User: Which surface of the target does this minibinder cover? The target is a nitroreductase family deazaflavin-dependent oxidoreductase from Actinomycetes.

Target sequence: MAERSAGTAREMNAEMTARLLAGPPQPLEEGGLALRVLHVPGRRSGRPQRTPLGVTRLDGHDYLVSPEPGRDWVRNVEAAGGCELLAGGTRDARRAVRASGAEAARAVARYLANTRAPWVLSRFPVPAGATPEEVEPHLAALAVFRLEPGSGGGR

Starting binder: NDEEDADLEELKFILRKLKELKKLMKEKKENGGKLSDSAIEFMENMSMYAAVRGESVYERIKRRRR

The two are predicted to dock like this:
Amino acid sequence: MAERSAGTAREMNAEMTARLLAGPPQPLEEGGLALRVLHVPGRRSGRPQRTPLGVTRLDGHDYLVSPEPGRDWVRNVEAAGGCELLAGGTRDARRAVRASGAEAARAVARYLANTRAPWVLSRFPVPAGATPEEVEPHLAALAVFRLEPGSGGGR
Amino acid sequence: NDEEDADLEELKFILRKLKELKKLMKEKKENGGKLSDSAIEFMENMSMYAAVRGESVYERIKRRRR
Repeated sequence: MAERSAGTAREMNAEMTARLLAGPPQPLEEGGLALRVLHVPGRRSGRPQRTPLGVTRLDGHDYLVSPEPGRDWVRNVEAAGGCELLAGGTRDARRAVRASGAEAARAVARYLANTRAPWVLSRFPVPAGATPEEVEPHLAALAVFRLEPGSGGGR
Repeated sequence: NDEEDADLEELKFILRKLKELKKLMKEKKENGGKLSDSAIEFMENMSMYAAVRGESVYERIKRRRR
């Protein structure tokens, strides 16, 4: 099948996901970044999708950041208006609101400051260490969600 | 001990996957081909996983061995 390489990559995401679900959750402190498993229904299929990614905490809010606004998980979160964050045995239901302006710029800048993965950094239109003011003109090329507690959340 | 063995196994996993990531980058460059969006997403996810998880595991091992 033409998807054989993509199938292998999907298998690798599954193993990362399994390890994050099985091991102790990484701590998430103010100003920091921790790995979680994003769990959200596919916008067309309705089937659950799981993606390991970093969550940024800034000013008491959690944020998801993507350098690719057309990515499937971004579009799925947008369509659902929310998601679950999984770590260890915990399912943390969240509403997700698209962030913009200075708030989104600060979240992106914090995300970049905490990212020590050169391949990830290379995906952004600003260098690591960019200020929120330097990020702000590029927000149309990015996606940022502020996560809020879910109604009746699964805690 | 069992905790140290689990940490070392996690580092071995990360190193193995970083080798796979380098292989994907080489295949893209050598073949002039586009990577699928799923492959690009995996590379981003694995790079972030390795950076965040690998550093914390490595620091824990160093603290136990000082």

Reply: It covers a largely hydrophobic surface, including target M12, M16, L33, L35, Y111 and W119, bordered by target R19, R71 and R123. The binder's second helix supplies most contacts, while its first lies along target M12 to R19. All structures and changes in binding here are computed predictions, with no laboratory measurement behind them.

User: What does E10D/F13L/A39L/Y49R do to the binder?

Reply: It is predicted to weaken binding greatly. Originally, binder E10 pairs with target R19, and binder F13 and Y49 flank target M16. The mutant cannot be placed reliably, so its contacts are unknown, but losing both aromatic rings is a plausible cause.

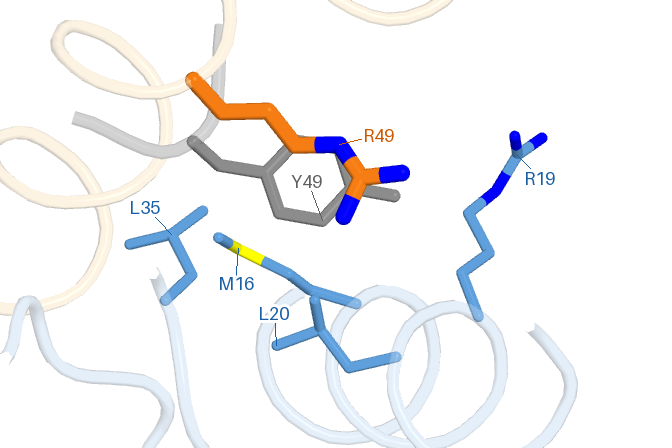
Binder Y49R near target M16, R19, L20 and L35, with the old side chain gray, the new one orange and target residues blue. In every panel, a dashed line is a polar contact in that particular model; some don't hold up in repeat predictions, and the text doesn't count them.

User: And N45E/Y49L/A51E/E55R?

Reply: This ranks far lower than the start. Binder residue 45 trades a hydrogen bond to target N13 for a salt bridge to R71, and residue 49 leaves target M16 and L20. Binder E51 gains hydrogen bonds, but R55 sits near the like charge of target R116. The new polar contacts may not repay the lost packing.

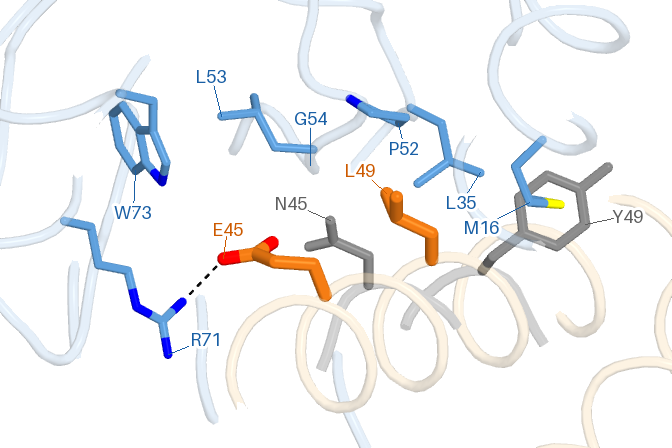
Binder Y49L and N45E with target M16, L35, P52 and R71.

User: How does E9D/S56A fare?

Reply: It ranks higher and becomes the running best. Binder D9 keeps the salt bridge to target R19, and residue 56 still only grazes target Q26. Binder E44 gains contact with target W119, but the contacts offer no clear explanation.

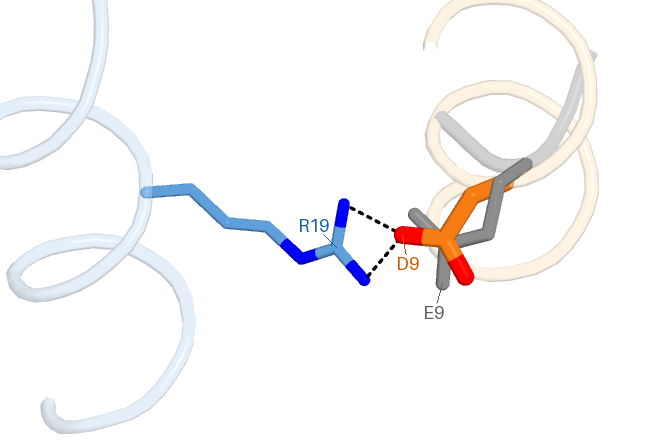
Binder E9D beside target R19.

User: What about adding L24Q/E27I/E41Q/M43L?

Reply: The modelled interaction gets much weaker. Binder residue 27 loses its hydrogen bond to target S5, residue 41 loosens against target R71, and I40 leaves target R123. Binder residues 24 and 43 keep similar contacts. Removing an acid beside the target's arginines may contribute.

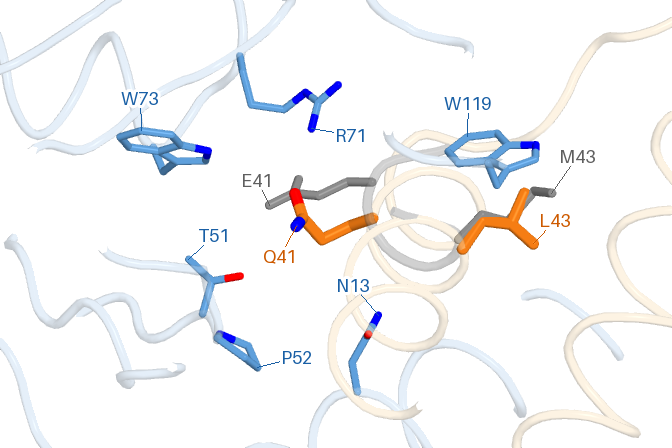
Binder E41Q and M43L with target N13, R71 and W119.

User: And L21H/K28Y/S38E/R53M?

Reply: This is expected to be a stronger binder, and all four substitutions carry forward. Binder H21 reaches target W119, while Y28 stays against that ring and adds a hydrogen bond to target R123. Binder E38 settles on target T8 and A9, and M53 lies against target Q26 and L35. Better enclosure of the tryptophan and an uncharged neighbor for the leucine may both help.

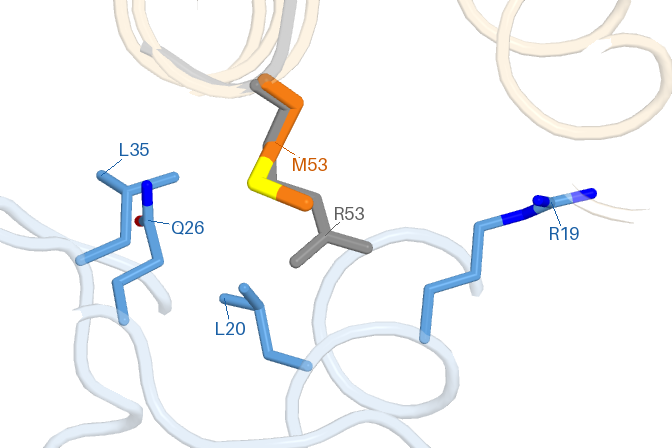
Binder R53M with target L20, Q26 and L35.

User: What happens with M48F/A56V?

Reply: Predicted binding weakens. Binder M48 occupies a pocket lined by target L33, Y111, T115 and V120. Phenylalanine also reaches target L35 and G54, but the rigid ring may fit less comfortably. Binder V56 merely brushes target Q26.

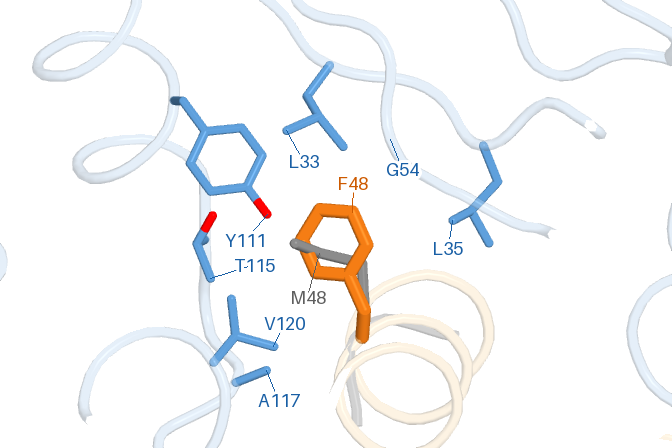
Binder M48F among target L33, L35, G54 and Y111.

User: And E27F/E38R/S47L/M53D?

Reply: It ranks far below the running best. Binder R38 approaches the like charge of target R10, and D53 hydrogen-bonds to target Q26 but leaves target L35. Binder H21 loses target W119, and Y28 its bond to target R123, perhaps because the larger binder L47 now presses on that tryptophan. Binder F27 makes little contact.

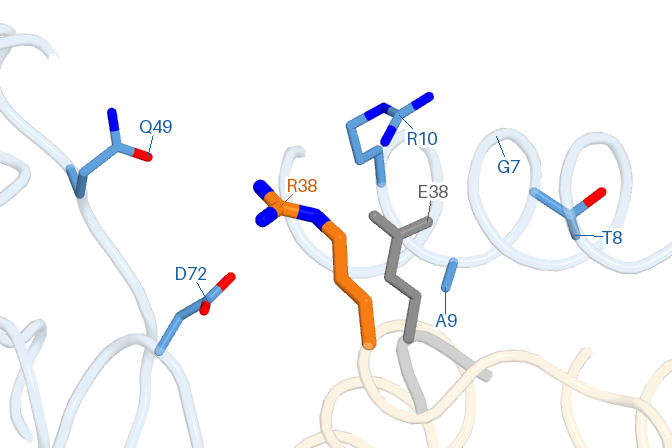
Binder E38R near target T8, A9 and R10.

User: How about E10I/E27M/E41Q/E44D?

Reply: A weaker binder is expected. Binder residue 10 loses its salt bridge to target R19, and residue 41 loosens against target R71. The shorter binder D44 still pairs with target R71 but no longer with R123. Binder M27 reaches the target's N-terminus, apparently without offsetting these changes to the acids.

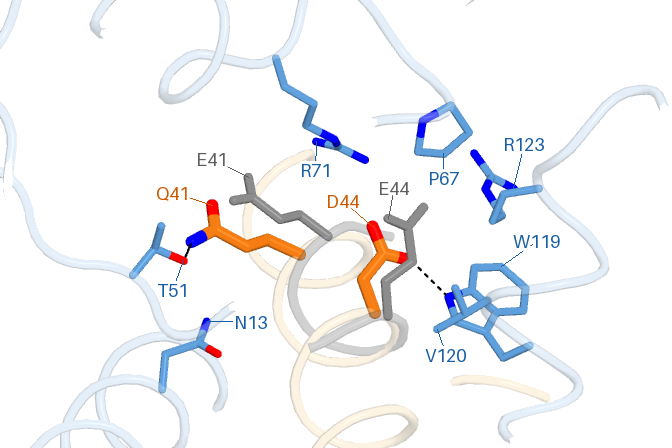
Binder E44D and E41Q with target R71, W119 and R123.

User: What does H21M/E27F/L35W/I40Y do?

Reply: It ranks lower. Binder W35 and Y40 rest against target W119, and F27 against target R4, but binder residues 21 and 28 lose the tryptophan, and Y28 its hydrogen bond to target R123. The new rings may displace a better arrangement.

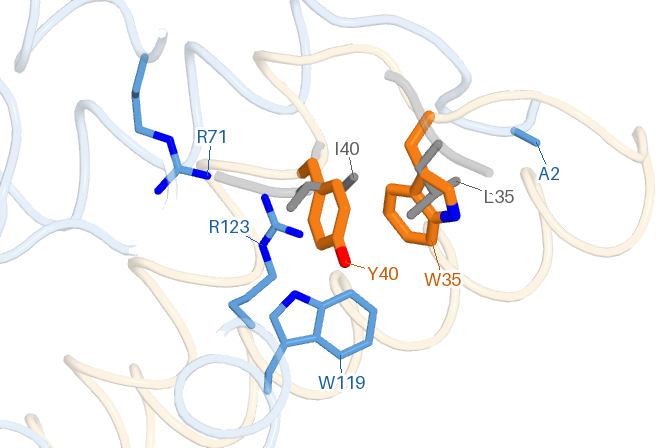
Binder I40Y and L35W with target R71, W119 and R123.

User: And M48F alone?

Reply: It is predicted to weaken binding by itself. The ring keeps methionine's pocket contacts and adds target L35, so touching more residues need not mean a better fit.

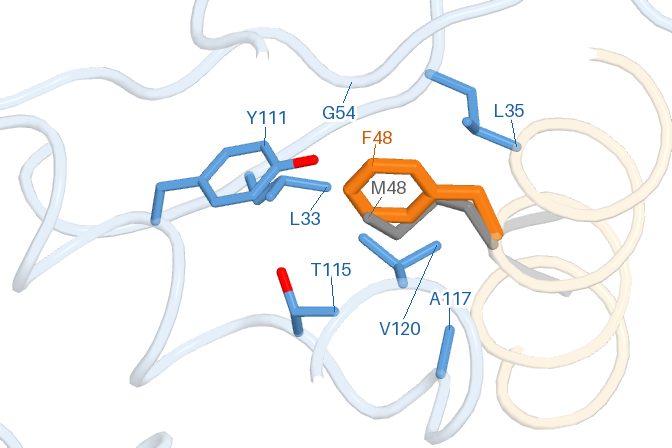
Binder M48F with target L35, Y111, T115 and V120.

User: What about E38L?

Reply: The ranking is essentially unchanged. Binder residue 38 leaves target T8 and A9 and only skims R10, suggesting that its earlier packing matters little.

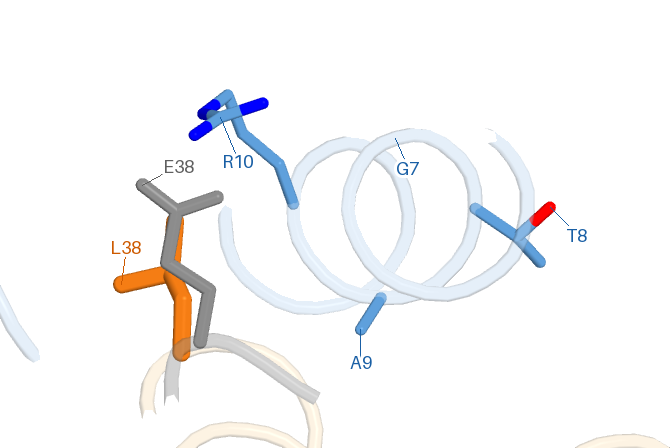
Binder E38L beside target T8, A9 and R10.

User: And M48E/R66Q?

Reply: Predicted binding stays about level. Binder E48 gives up some hydrophobic contacts but hydrogen-bonds to target Y111 and the backbone of target G54, which may compensate. Binder residue 66 has no stable contact in either form.

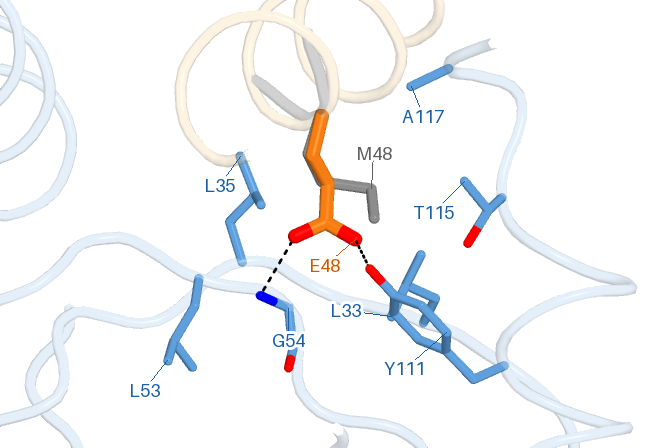
Binder M48E with target L35, G54 and Y111.

User: How does E27M do alone?

Reply: It ranks about the same. Neither side chain at this position in the binder's first helix holds a lasting contact with the target.

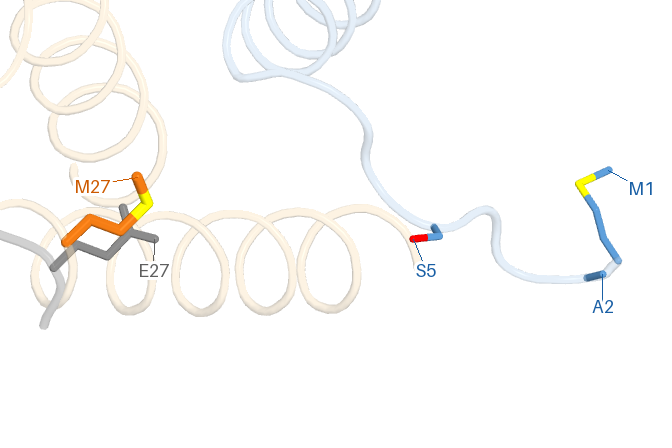
Binder E27M near target M1, A2 and S5.

User: And H21V/E27M/V52I/R66Q?

Reply: The modelled interaction hardly changes, so the running best stays. Binder residue 21 loses target W119, while I52 adds target L33 to its contact with target L35. Binder M27 meets target M1, and Q66 remains free. These effects may be small or may cancel.

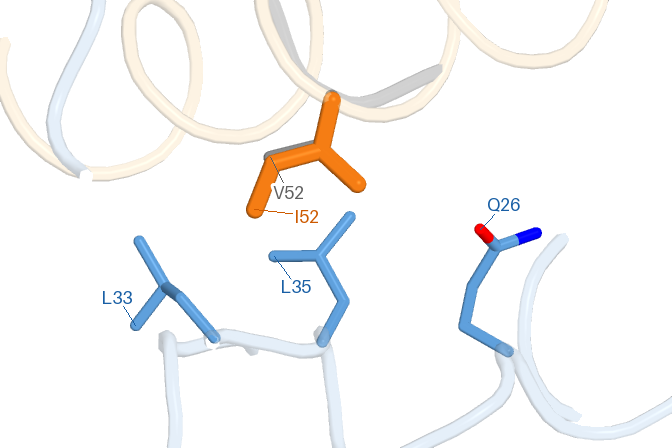
Binder V52I with target Q26, L33 and L35.

User: What does A39L do alone?

Reply: It is predicted to strengthen binding and joins the running best. Alanine only grazes target M12, whereas leucine reaches target A6, plausibly extending the hydrophobic interface. Binder D37 also gains a salt bridge to target R71, despite nearing target E68, and binder I40 gains a backbone hydrogen bond to target W119. Binder E44 loses its pairing with target R123. The earlier mutant containing A39L evidently masked its benefit.

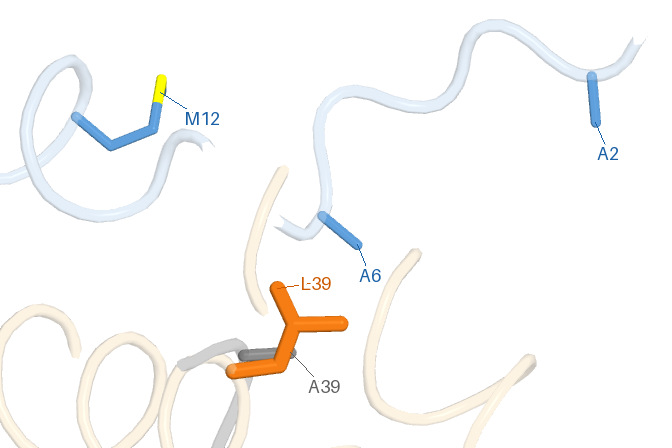
Binder A39L with target A2, A6 and M12.

User: And E20I?

Reply: This ranks lower. Isoleucine removes a like charge near target E15 and lies against target T8 and M12. However, binder K17 abandons its salt bridge with target E15 for contact with M12 and M16, which may outweigh those gains.

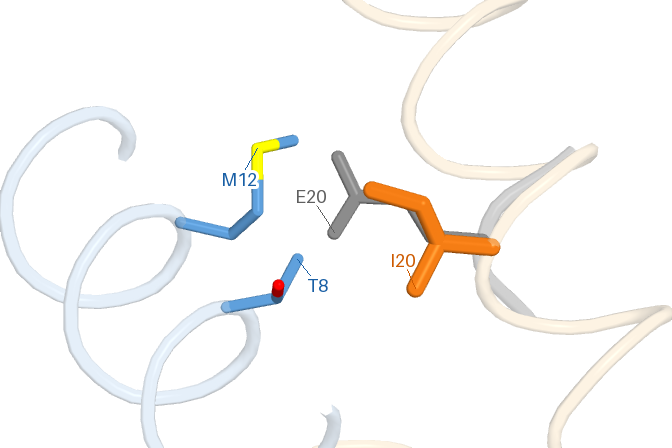
Binder E20I beside target T8 and M12.

User: What about E10Y/R16T/E27W/M48I?

Reply: It is expected to be a much weaker binder. Binder residues 10 and 16 lose salt bridges to target R19 and E15, respectively, and the branched I48 retains only target V120 in the pocket. Binder W27 touches target M1. Any of the losses could contribute.

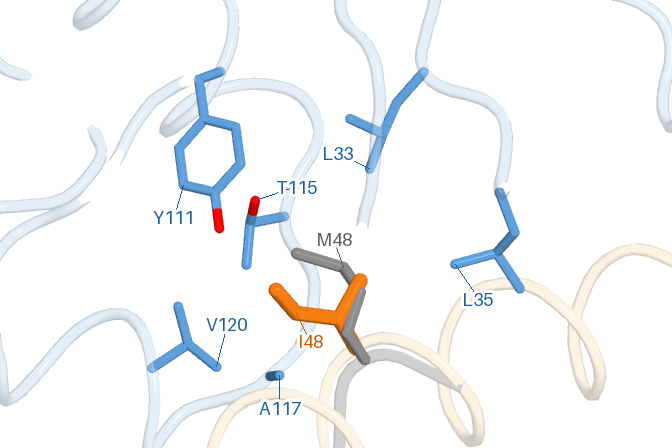
Binder M48I among target Y111, T115 and V120.

User: And M48E alone?

Reply: It ranks about level with the running best and is not kept. Glutamate again trades contact with target T115 and V120 for hydrogen bonds to target Y111 and G54, suggesting that the pocket accepts a polar group that finds partners.

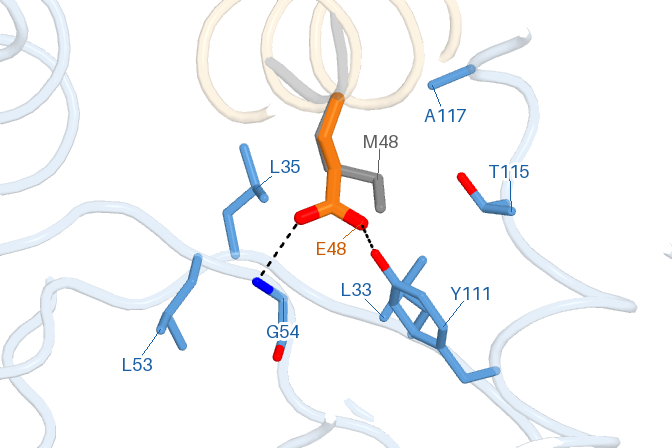
Binder M48E with target G54, Y111 and T115.

User: How does E38W/I40W/E41D/Y49F fare?

Reply: The modelled interaction gets far weaker. Binder W38 reaches target R10, but W40 lacks the backbone hydrogen bond to target W119, and binder H21 and E44 lose their packing there. Binder D41 and F49 keep their partners. Added bulk may disrupt the fit around the target's tryptophan.

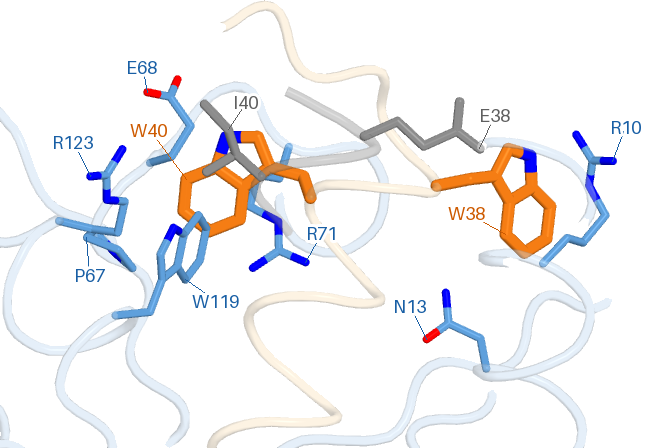
Binder E38W and I40W with target R10, R71, W119 and R123.

User: Which design ranks highest overall?

Reply: The one carrying E9D/L21H/K28Y/S38E/A39L/R53M/S56A, which is predicted to bind far more strongly than the start.

Its sequence: NDEEDADLDELKFILRKLKEHKKLMKEYKENGGKLSDELIEFMENMSMYAAVMGEAVYERIKRRRR

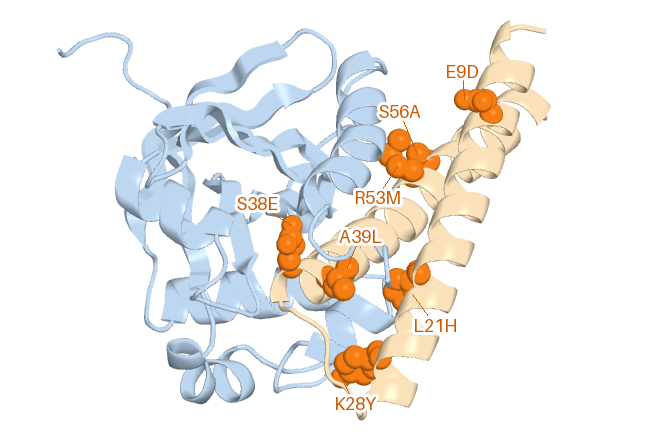
The whole final complex, with the target pale blue, the binder pale orange and side chains that differ from the start as orange spheres.

User: What does this target want from a binder?

Reply: The predictions favor a hydrophobic center with complementary charges around it. Binder F13, F42, M46 and Y49 cover target M16, while binder Y49, V52 and M53 cover target L35. Binder H21, M25, Y28, I40 and M43 surround target W119, although H21 appears replaceable. Leucine at binder position 39 is the only gain isolated by a single substitution. At binder position 48, methionine and glutamate rank alike, and phenylalanine ranks lower.

Around the edge, the favored design places binder acids at 9 and 10 against target R19, acids at 37, 41 and 44 against target R71, and bases at 16 and 17 against target E15. The predictions disfavor isoleucine at binder position 20. They also argue against removing those salt bridges, crowding target W119, placing arginine near target R10 or replacing binder Y49, though each of these cautions rests on mutants with several substitutions.